# Nanobody mutations against a Saprospira DUF7793 protein

The nanobody covered a patch of the DUF7793 domain-containing protein from Saprospira where a helix runs into a glutamate-bearing loop, beside a largely nonpolar surface of prolines, glycines and aliphatic side chains.

Target sequence: MEKQNYIKTPIAKAWPIAPGIIRVVYDEVITNPDDVHAHIDQLRQTFGEGLWLLSDLRQMKKTNQEVRSALSSGKIVAVGAAVIMGNGLSKIIGNLFLKFSKPKITTRIFTDEEKAIEWLKEQVVK

Starting nanobody: EVQLVESGGGLVQAGGFLRLSCELRGSTLSDYGMAWFRQAPGKEREFVAGMLANELYGEFVKGRFTISRDNAKSTVYLQMSSLKPEDTAIYFCARSSKKIVSRYSEWYDYWGRGTQVTVSS

Every structure and binding effect described here was predicted by computation, and none was measured. Numbering is sequential along each chain and follows no antibody scheme. All mutations were in the binder, and each mutant was built from and compared with the parent, the best design up to that point.

## 1. Ala53→Lys

Ala53, in CDR2, only grazed target Glu49. The binder carrying Ala53→Lys was predicted to match the parent in binding, and the mutation was not kept. Lysine also just brushed Glu49, so the opposite charges apparently formed no useful pair.

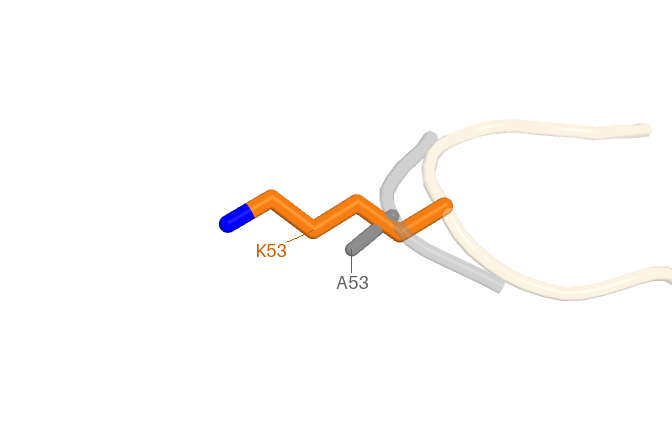
Ala53→Lys, with the old side chain gray and the new one orange; target residues, blue in these close-ups, are too distant to be drawn here. Throughout, dashed lines are the polar contacts of just the one model drawn; the description keeps to bonds found in a majority of the models.

## 2. Glu55→Thr

Glu55, in CDR2, hydrogen-bonded through its backbone to target Arg44. The threonine mutant was expected to bind far more weakly than the parent and was dropped. It could not be placed reliably on the target. Threonine has the same backbone groups, but its branched side chain may have disfavored the loop shape that presented them.

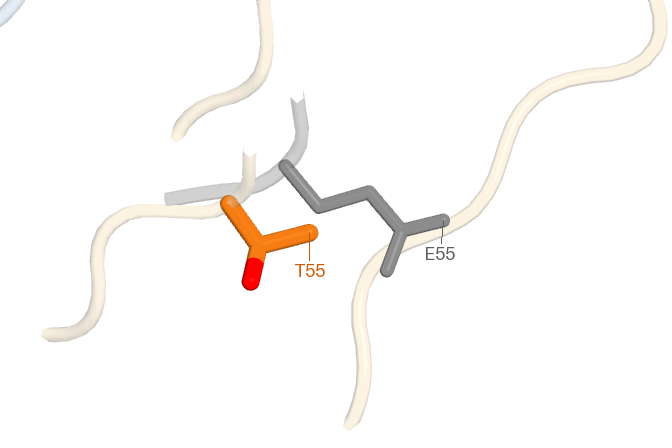
Glu55→Thr, with no target residue near enough to draw.

## 3. Lys98→Glu/Arg103→Gln

In CDR3, Lys98 rested against target Val124. Arg103 lay against target Gln45 and Thr46, hydrogen-bonding to both the backbone and side chain of Gln45. Together the mutations greatly worsened predicted binding, and the parent stayed.

No dependable binding orientation emerged. Losing the arginine's hydrogen bonds or making the loop more negative could have been responsible, but the two mutations were not separated.

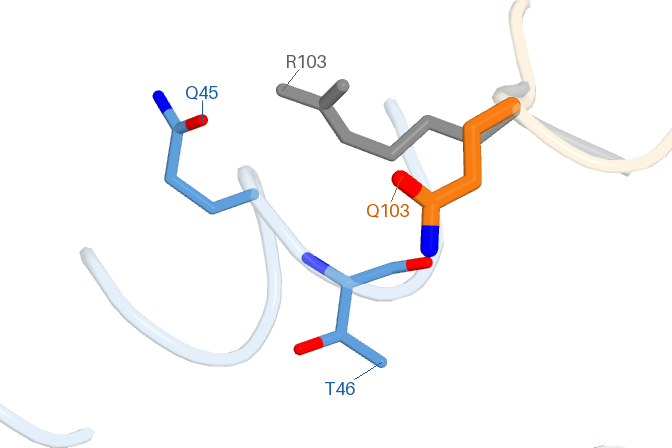
Arg103→Gln beside target Gln45 and Thr46, with the mutant laid onto the parent's pose.

## 4. Val101→Met/Arg103→Lys

Val101, in CDR3, sat against target Glu49, and their backbones shared a hydrogen bond. Arg103 engaged target Gln45 and Thr46. In the model, the pair appeared to leave the binder better at binding, and this mutant became the parent.

Met101 preserved the valine's interactions. Lys103 still touched Gln45 and bonded to its backbone, but gave up the side-chain bond and the Thr46 contact. Flexible methionine may have fitted better along Glu49, though the contacts did not explain the gain or assign it to either mutation.

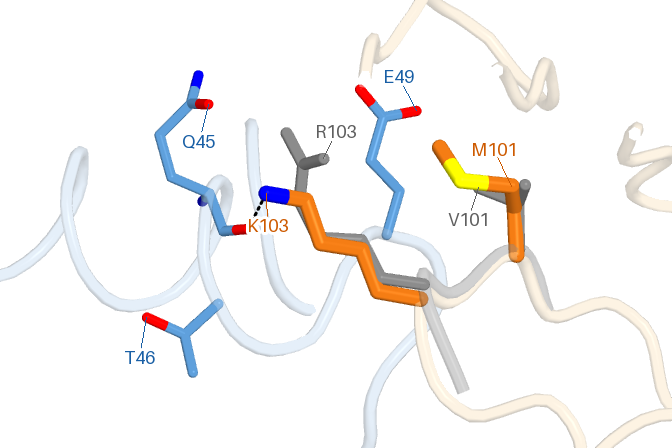
Val101→Met/Arg103→Lys with target Gln45, Thr46 and Glu49.

## 5. Gly58→Ala/Lys98→Arg

Gly58, in CDR2, had no lasting contact with the target, while Lys98 leaned on target Val124. The binder carrying both mutations equalled the parent in predicted binding and was set aside. Ala58 stayed clear of the target and Arg98 only skimmed target Pro19 and Val124, suggesting that neither added useful packing.

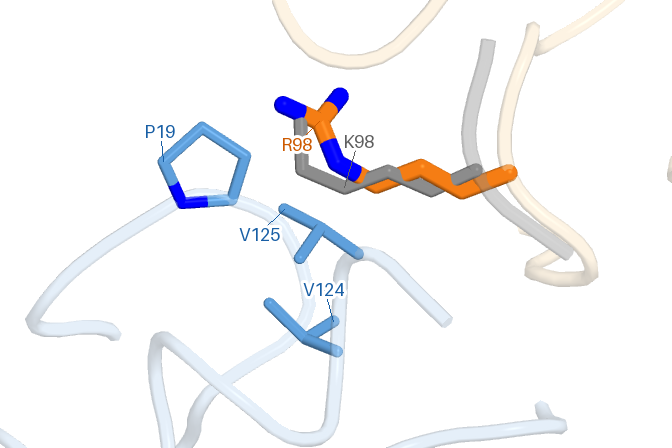
Lys98→Arg near target Pro19, Val124 and Val125.

## 6. Ser97→Asp/Lys99→Arg

In CDR3, Ser97 made no consistent target contact, and Lys99 grazed target Gly50. This mutant was expected to bind about as tightly as the parent, which was retained. Asp97 found no partner and Arg99 likewise brushed Gly50, so both probably lay too far toward the margin to matter.

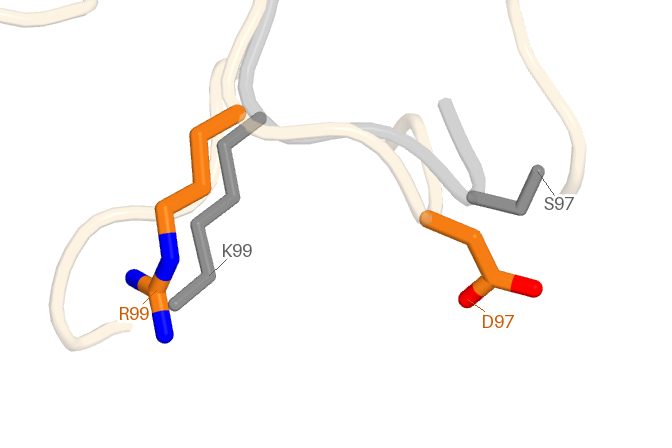
Ser97→Asp/Lys99→Arg, with no target residue within drawing range.

## 7. Asn54→Lys/Leu56→Phe

Asn54, in CDR2, nestled against target Glu49 and hydrogen-bonded to it through both backbone and side chain. Leu56 rested on target Gln45. The double mutation sharply reduced predicted binding and was discarded.

Lys54 retained only the backbone bond, while Phe56 spread across target Arg44 and Gln45. A complementary charge may have been a poor substitute for asparagine's short, directed hydrogen bond, although the bulkier ring could also have contributed.

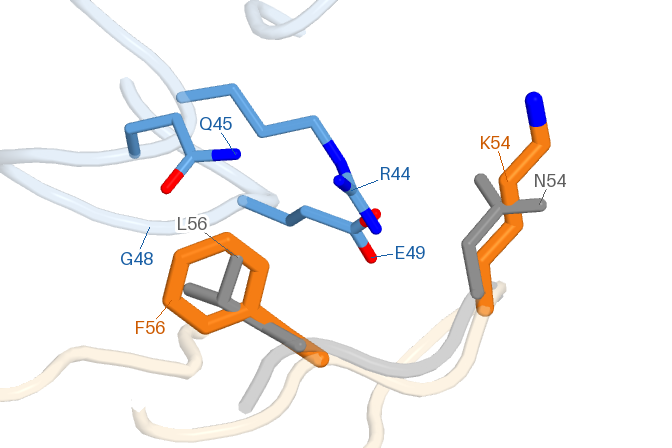
Asn54→Lys/Leu56→Phe with target Arg44, Gln45, Gly48 and Glu49.

## 8. Leu52→Gly/Ser102→Leu

Leu52, in CDR2, pressed against target Glu49, and Ser102, in CDR3, hydrogen-bonded to the backbone of target Phe47. In the model, these mutations appeared to leave the binder far worse at binding, and neither was kept.

The mutant had no trustworthy placement. Glycine removes packing surface and loosens a loop, while leucine replaces a small hydroxyl-bearing side chain with nonpolar bulk. Either could have disrupted the fit.

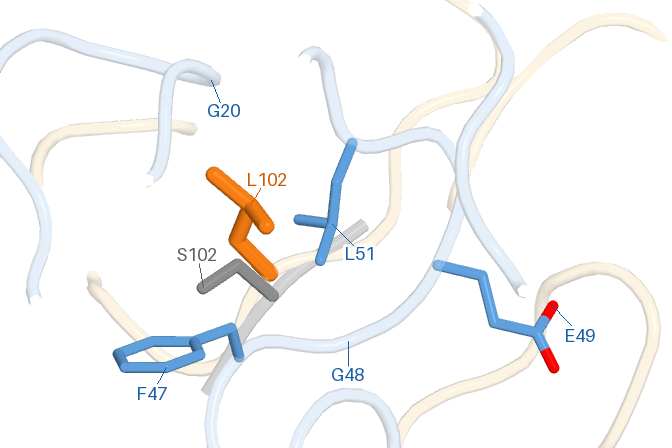
Ser102→Leu among target Gly20, Phe47, Gly48, Glu49 and Leu51.

## 9. Lys98→Arg

Lys98, which lay against target Val124, was next mutated alone. The binder carrying arginine was predicted to perform on a par with the parent, so lysine stayed. Arg98 contacted target Pro19 and Val124, and binder Ile100 gained contact with target Gly50. Exchanging one long cation for another beside this nonpolar patch apparently offered little.

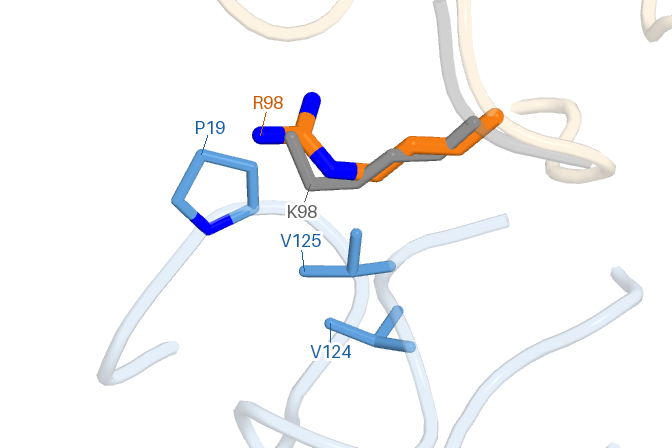
Lys98→Arg with target Pro19, Val124 and Val125.

## 10. Lys99→Arg

Lys99 made only glancing contact with target Gly50. The arginine mutant was expected to bind about as well as the parent and was not adopted. Arg99 touched Gly50 just as lightly, consistent with a peripheral position.

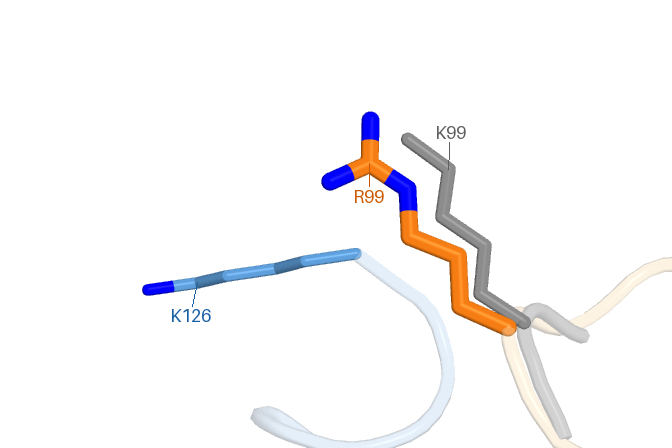
Lys99→Arg near target Lys126.

## 11. Gly58→Ala

Gly58 had no stable contact with the target. Alanine left predicted binding essentially alone, and the parent was unchanged. Ala58 also stayed off the target, although binder Ile100 settled against target Gly50. The added methyl group seemed merely tolerated.

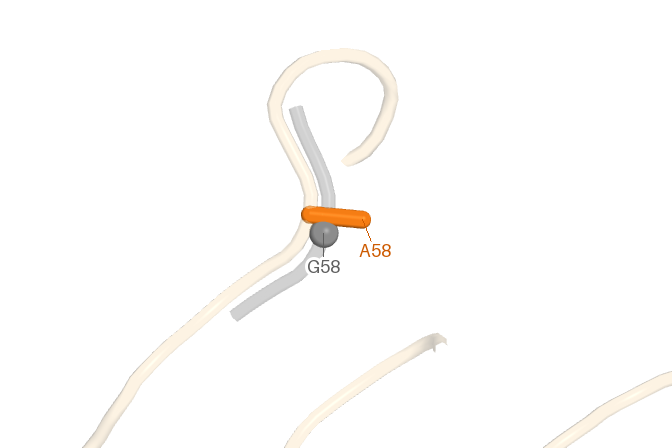
Gly58→Ala, with no target residue close enough to show.

## 12. Leu29→Ile/Ala53→Lys

Leu29, in CDR1, made no persistent target contact. In this parent, Ala53 hydrogen-bonded through its backbone to target Glu49. In the model, the pair appeared to make the nanobody a better binder, and both mutations were carried forward.

Ile29 remained off the target and Lys53 kept the backbone bond, so the contacts did not explain the gain. Longer-range attraction to Glu49 or altered loop support was possible. Lys53 had been neutral in an earlier parent and Ile29 was not tested alone, so neither could be credited.

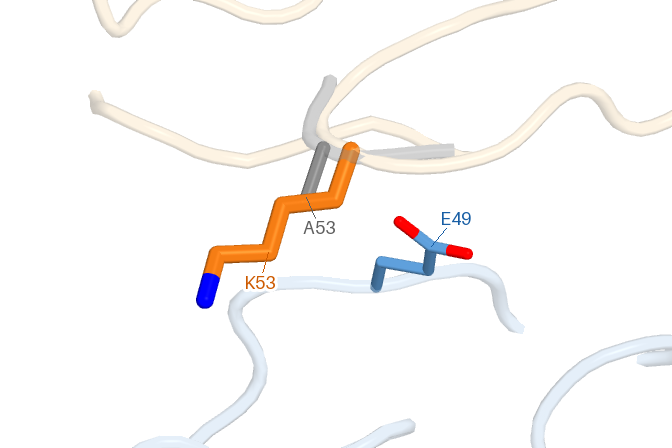
Ala53→Lys beside target Glu49.

## 13. Lys103→Arg/Tyr104→Gly

In CDR3, Lys103 hydrogen-bonded to the backbone of target Gln45, and Tyr104 lay against target Pro16 and Phe47. The binder carrying both mutations was predicted to fall far short of the parent and was dropped.

No reliable complex was obtained. Because the starting design had accommodated Arg103, removal of the aromatic ring was the likelier cause.

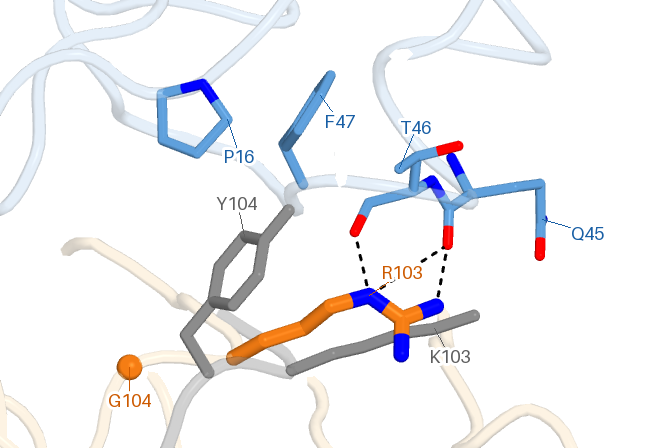
Lys103→Arg/Tyr104→Gly with target Pro16, Gln45, Thr46 and Phe47.

## 14. Tyr104→Ile

Tyr104, whose ring covered target Pro16 and Phe47, was then replaced alone. The isoleucine mutant was expected to bind much more weakly than the parent, so tyrosine stayed. The mutant's position on the target was uncertain. Hydrophobicity alone seemed insufficient, perhaps because a short, branched side chain lacks the ring's reach and flat face.

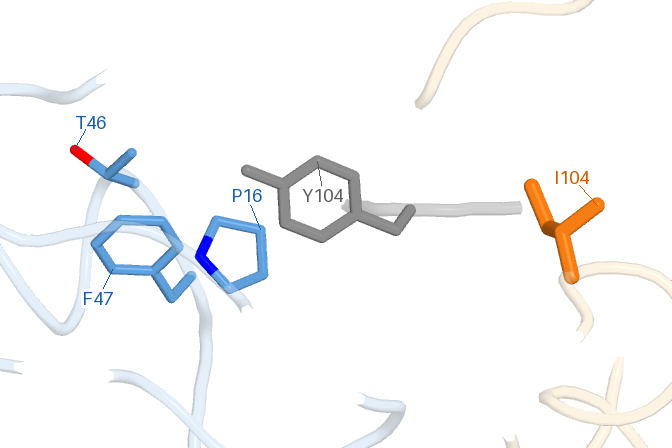
Tyr104→Ile laid onto the parent's pose, with target Pro16, Thr46 and Phe47.

## 15. Leu52→Met/Tyr104→His

Leu52 contacted target Glu49, and Tyr104 rested on target Pro16 and Phe47. This combination worsened predicted binding and was not retained.

Met52 reached target Gly50 as well as Glu49, but His104 only grazed target Thr46 and Phe47. The smaller, more polar ring probably covered the nonpolar surface less well, though a cost from Met52 could not be excluded.

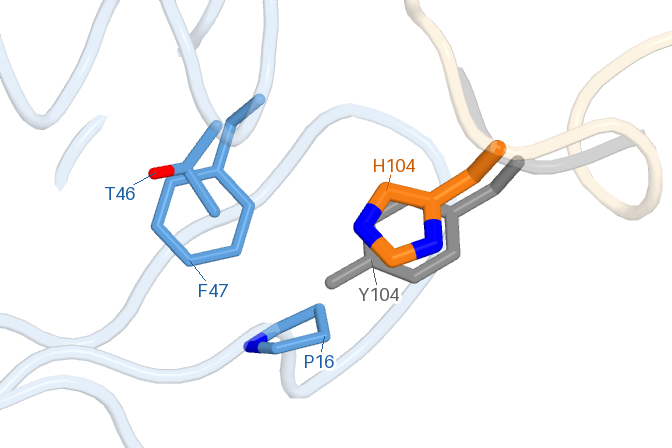
Tyr104→His near target Pro16, Thr46 and Phe47.

## 16. Lys98→Ile

In this parent, Lys98 lay against target Pro19 and Val124. In the model, isoleucine appeared to improve binding, and the mutant became the parent.

Ile98 kept those contacts and added target Val125, while binder Ile100 lost contact with target Gly20. An uncharged, branched side chain likely suited this proline and valine surface better than lysine or arginine, whose charged tips prefer water.

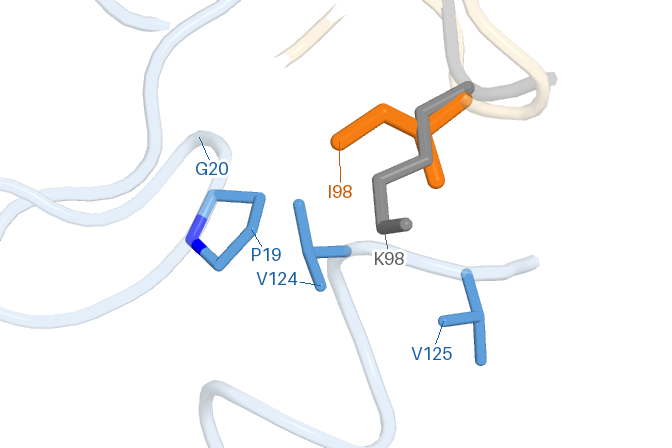
Lys98→Ile with target Pro19, Gly20, Val124 and Val125.

## 17. Met101→Leu

Met101 lay along target Glu49, with a hydrogen bond joining their backbones. The binder carrying leucine was predicted to underperform the parent, and methionine was kept.

Leu101 preserved those interactions, but binder Ser102 lost its bond to the target Phe47 backbone, and binder Trp107 lost contact with target Ile22 and Leu51. Leucine's shape may have shifted CDR3, passing the cost to its neighbors.

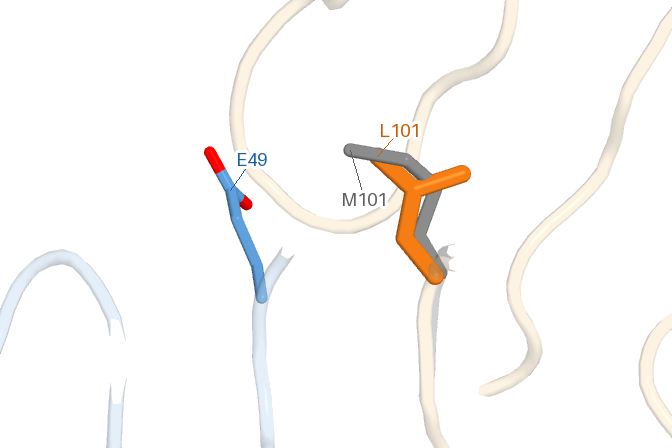
Met101→Leu beside target Glu49.

## The final design

The best design was mutant 16, which differed from the start by Leu29→Ile/Ala53→Lys/Lys98→Ile/Val101→Met/Arg103→Lys. It was predicted to bind far better than the starting nanobody, and its interface was modelled with confidence.

Final sequence: EVQLVESGGGLVQAGGFLRLSCELRGSTISDYGMAWFRQAPGKEREFVAGMLKNELYGEFVKGRFTISRDNAKSTVYLQMSSLKPEDTAIYFCARSSIKIMSKYSEWYDYWGRGTQVTVSS

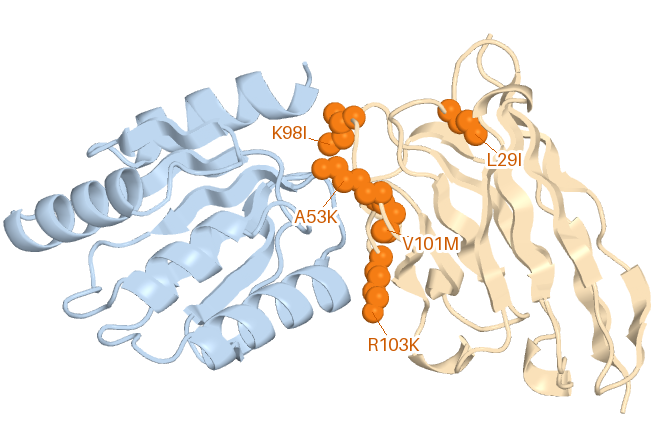
The final complex, with the target pale blue, the binder pale orange and the side chains that differ from the start as orange spheres.

## What this target wants from a binder

The predictions favored a binder that surrounded target Glu49 and hydrogen-bonded along the preceding helix. Binder Leu52, Asn54 and Met101 packed around Glu49, with hydrogen bonds from the Asn54 side chain and the backbones of Lys53, Asn54 and Met101. Along the helix, the favored binder residues were glutamate over threonine at 55, leucine at 56, a small hydrogen-bonding serine at 102 and a long basic side chain at 103.

On the nonpolar surface, they favored a large aromatic ring at binder position 104 and an aliphatic side chain at 98. Binder Trp107, never mutated, covered target Pro16, Pro19, Gly20, Ile22 and Leu51.

The predictions argued against smaller replacements for binder Tyr104 and against leucine at 101. Binder Gly52, Lys54, Phe56, Glu98, Leu102 and Gln103 were also suspect, though each appeared only in a double mutant. The changes tried at binder positions 58, 97 and 99 offered no predicted benefit.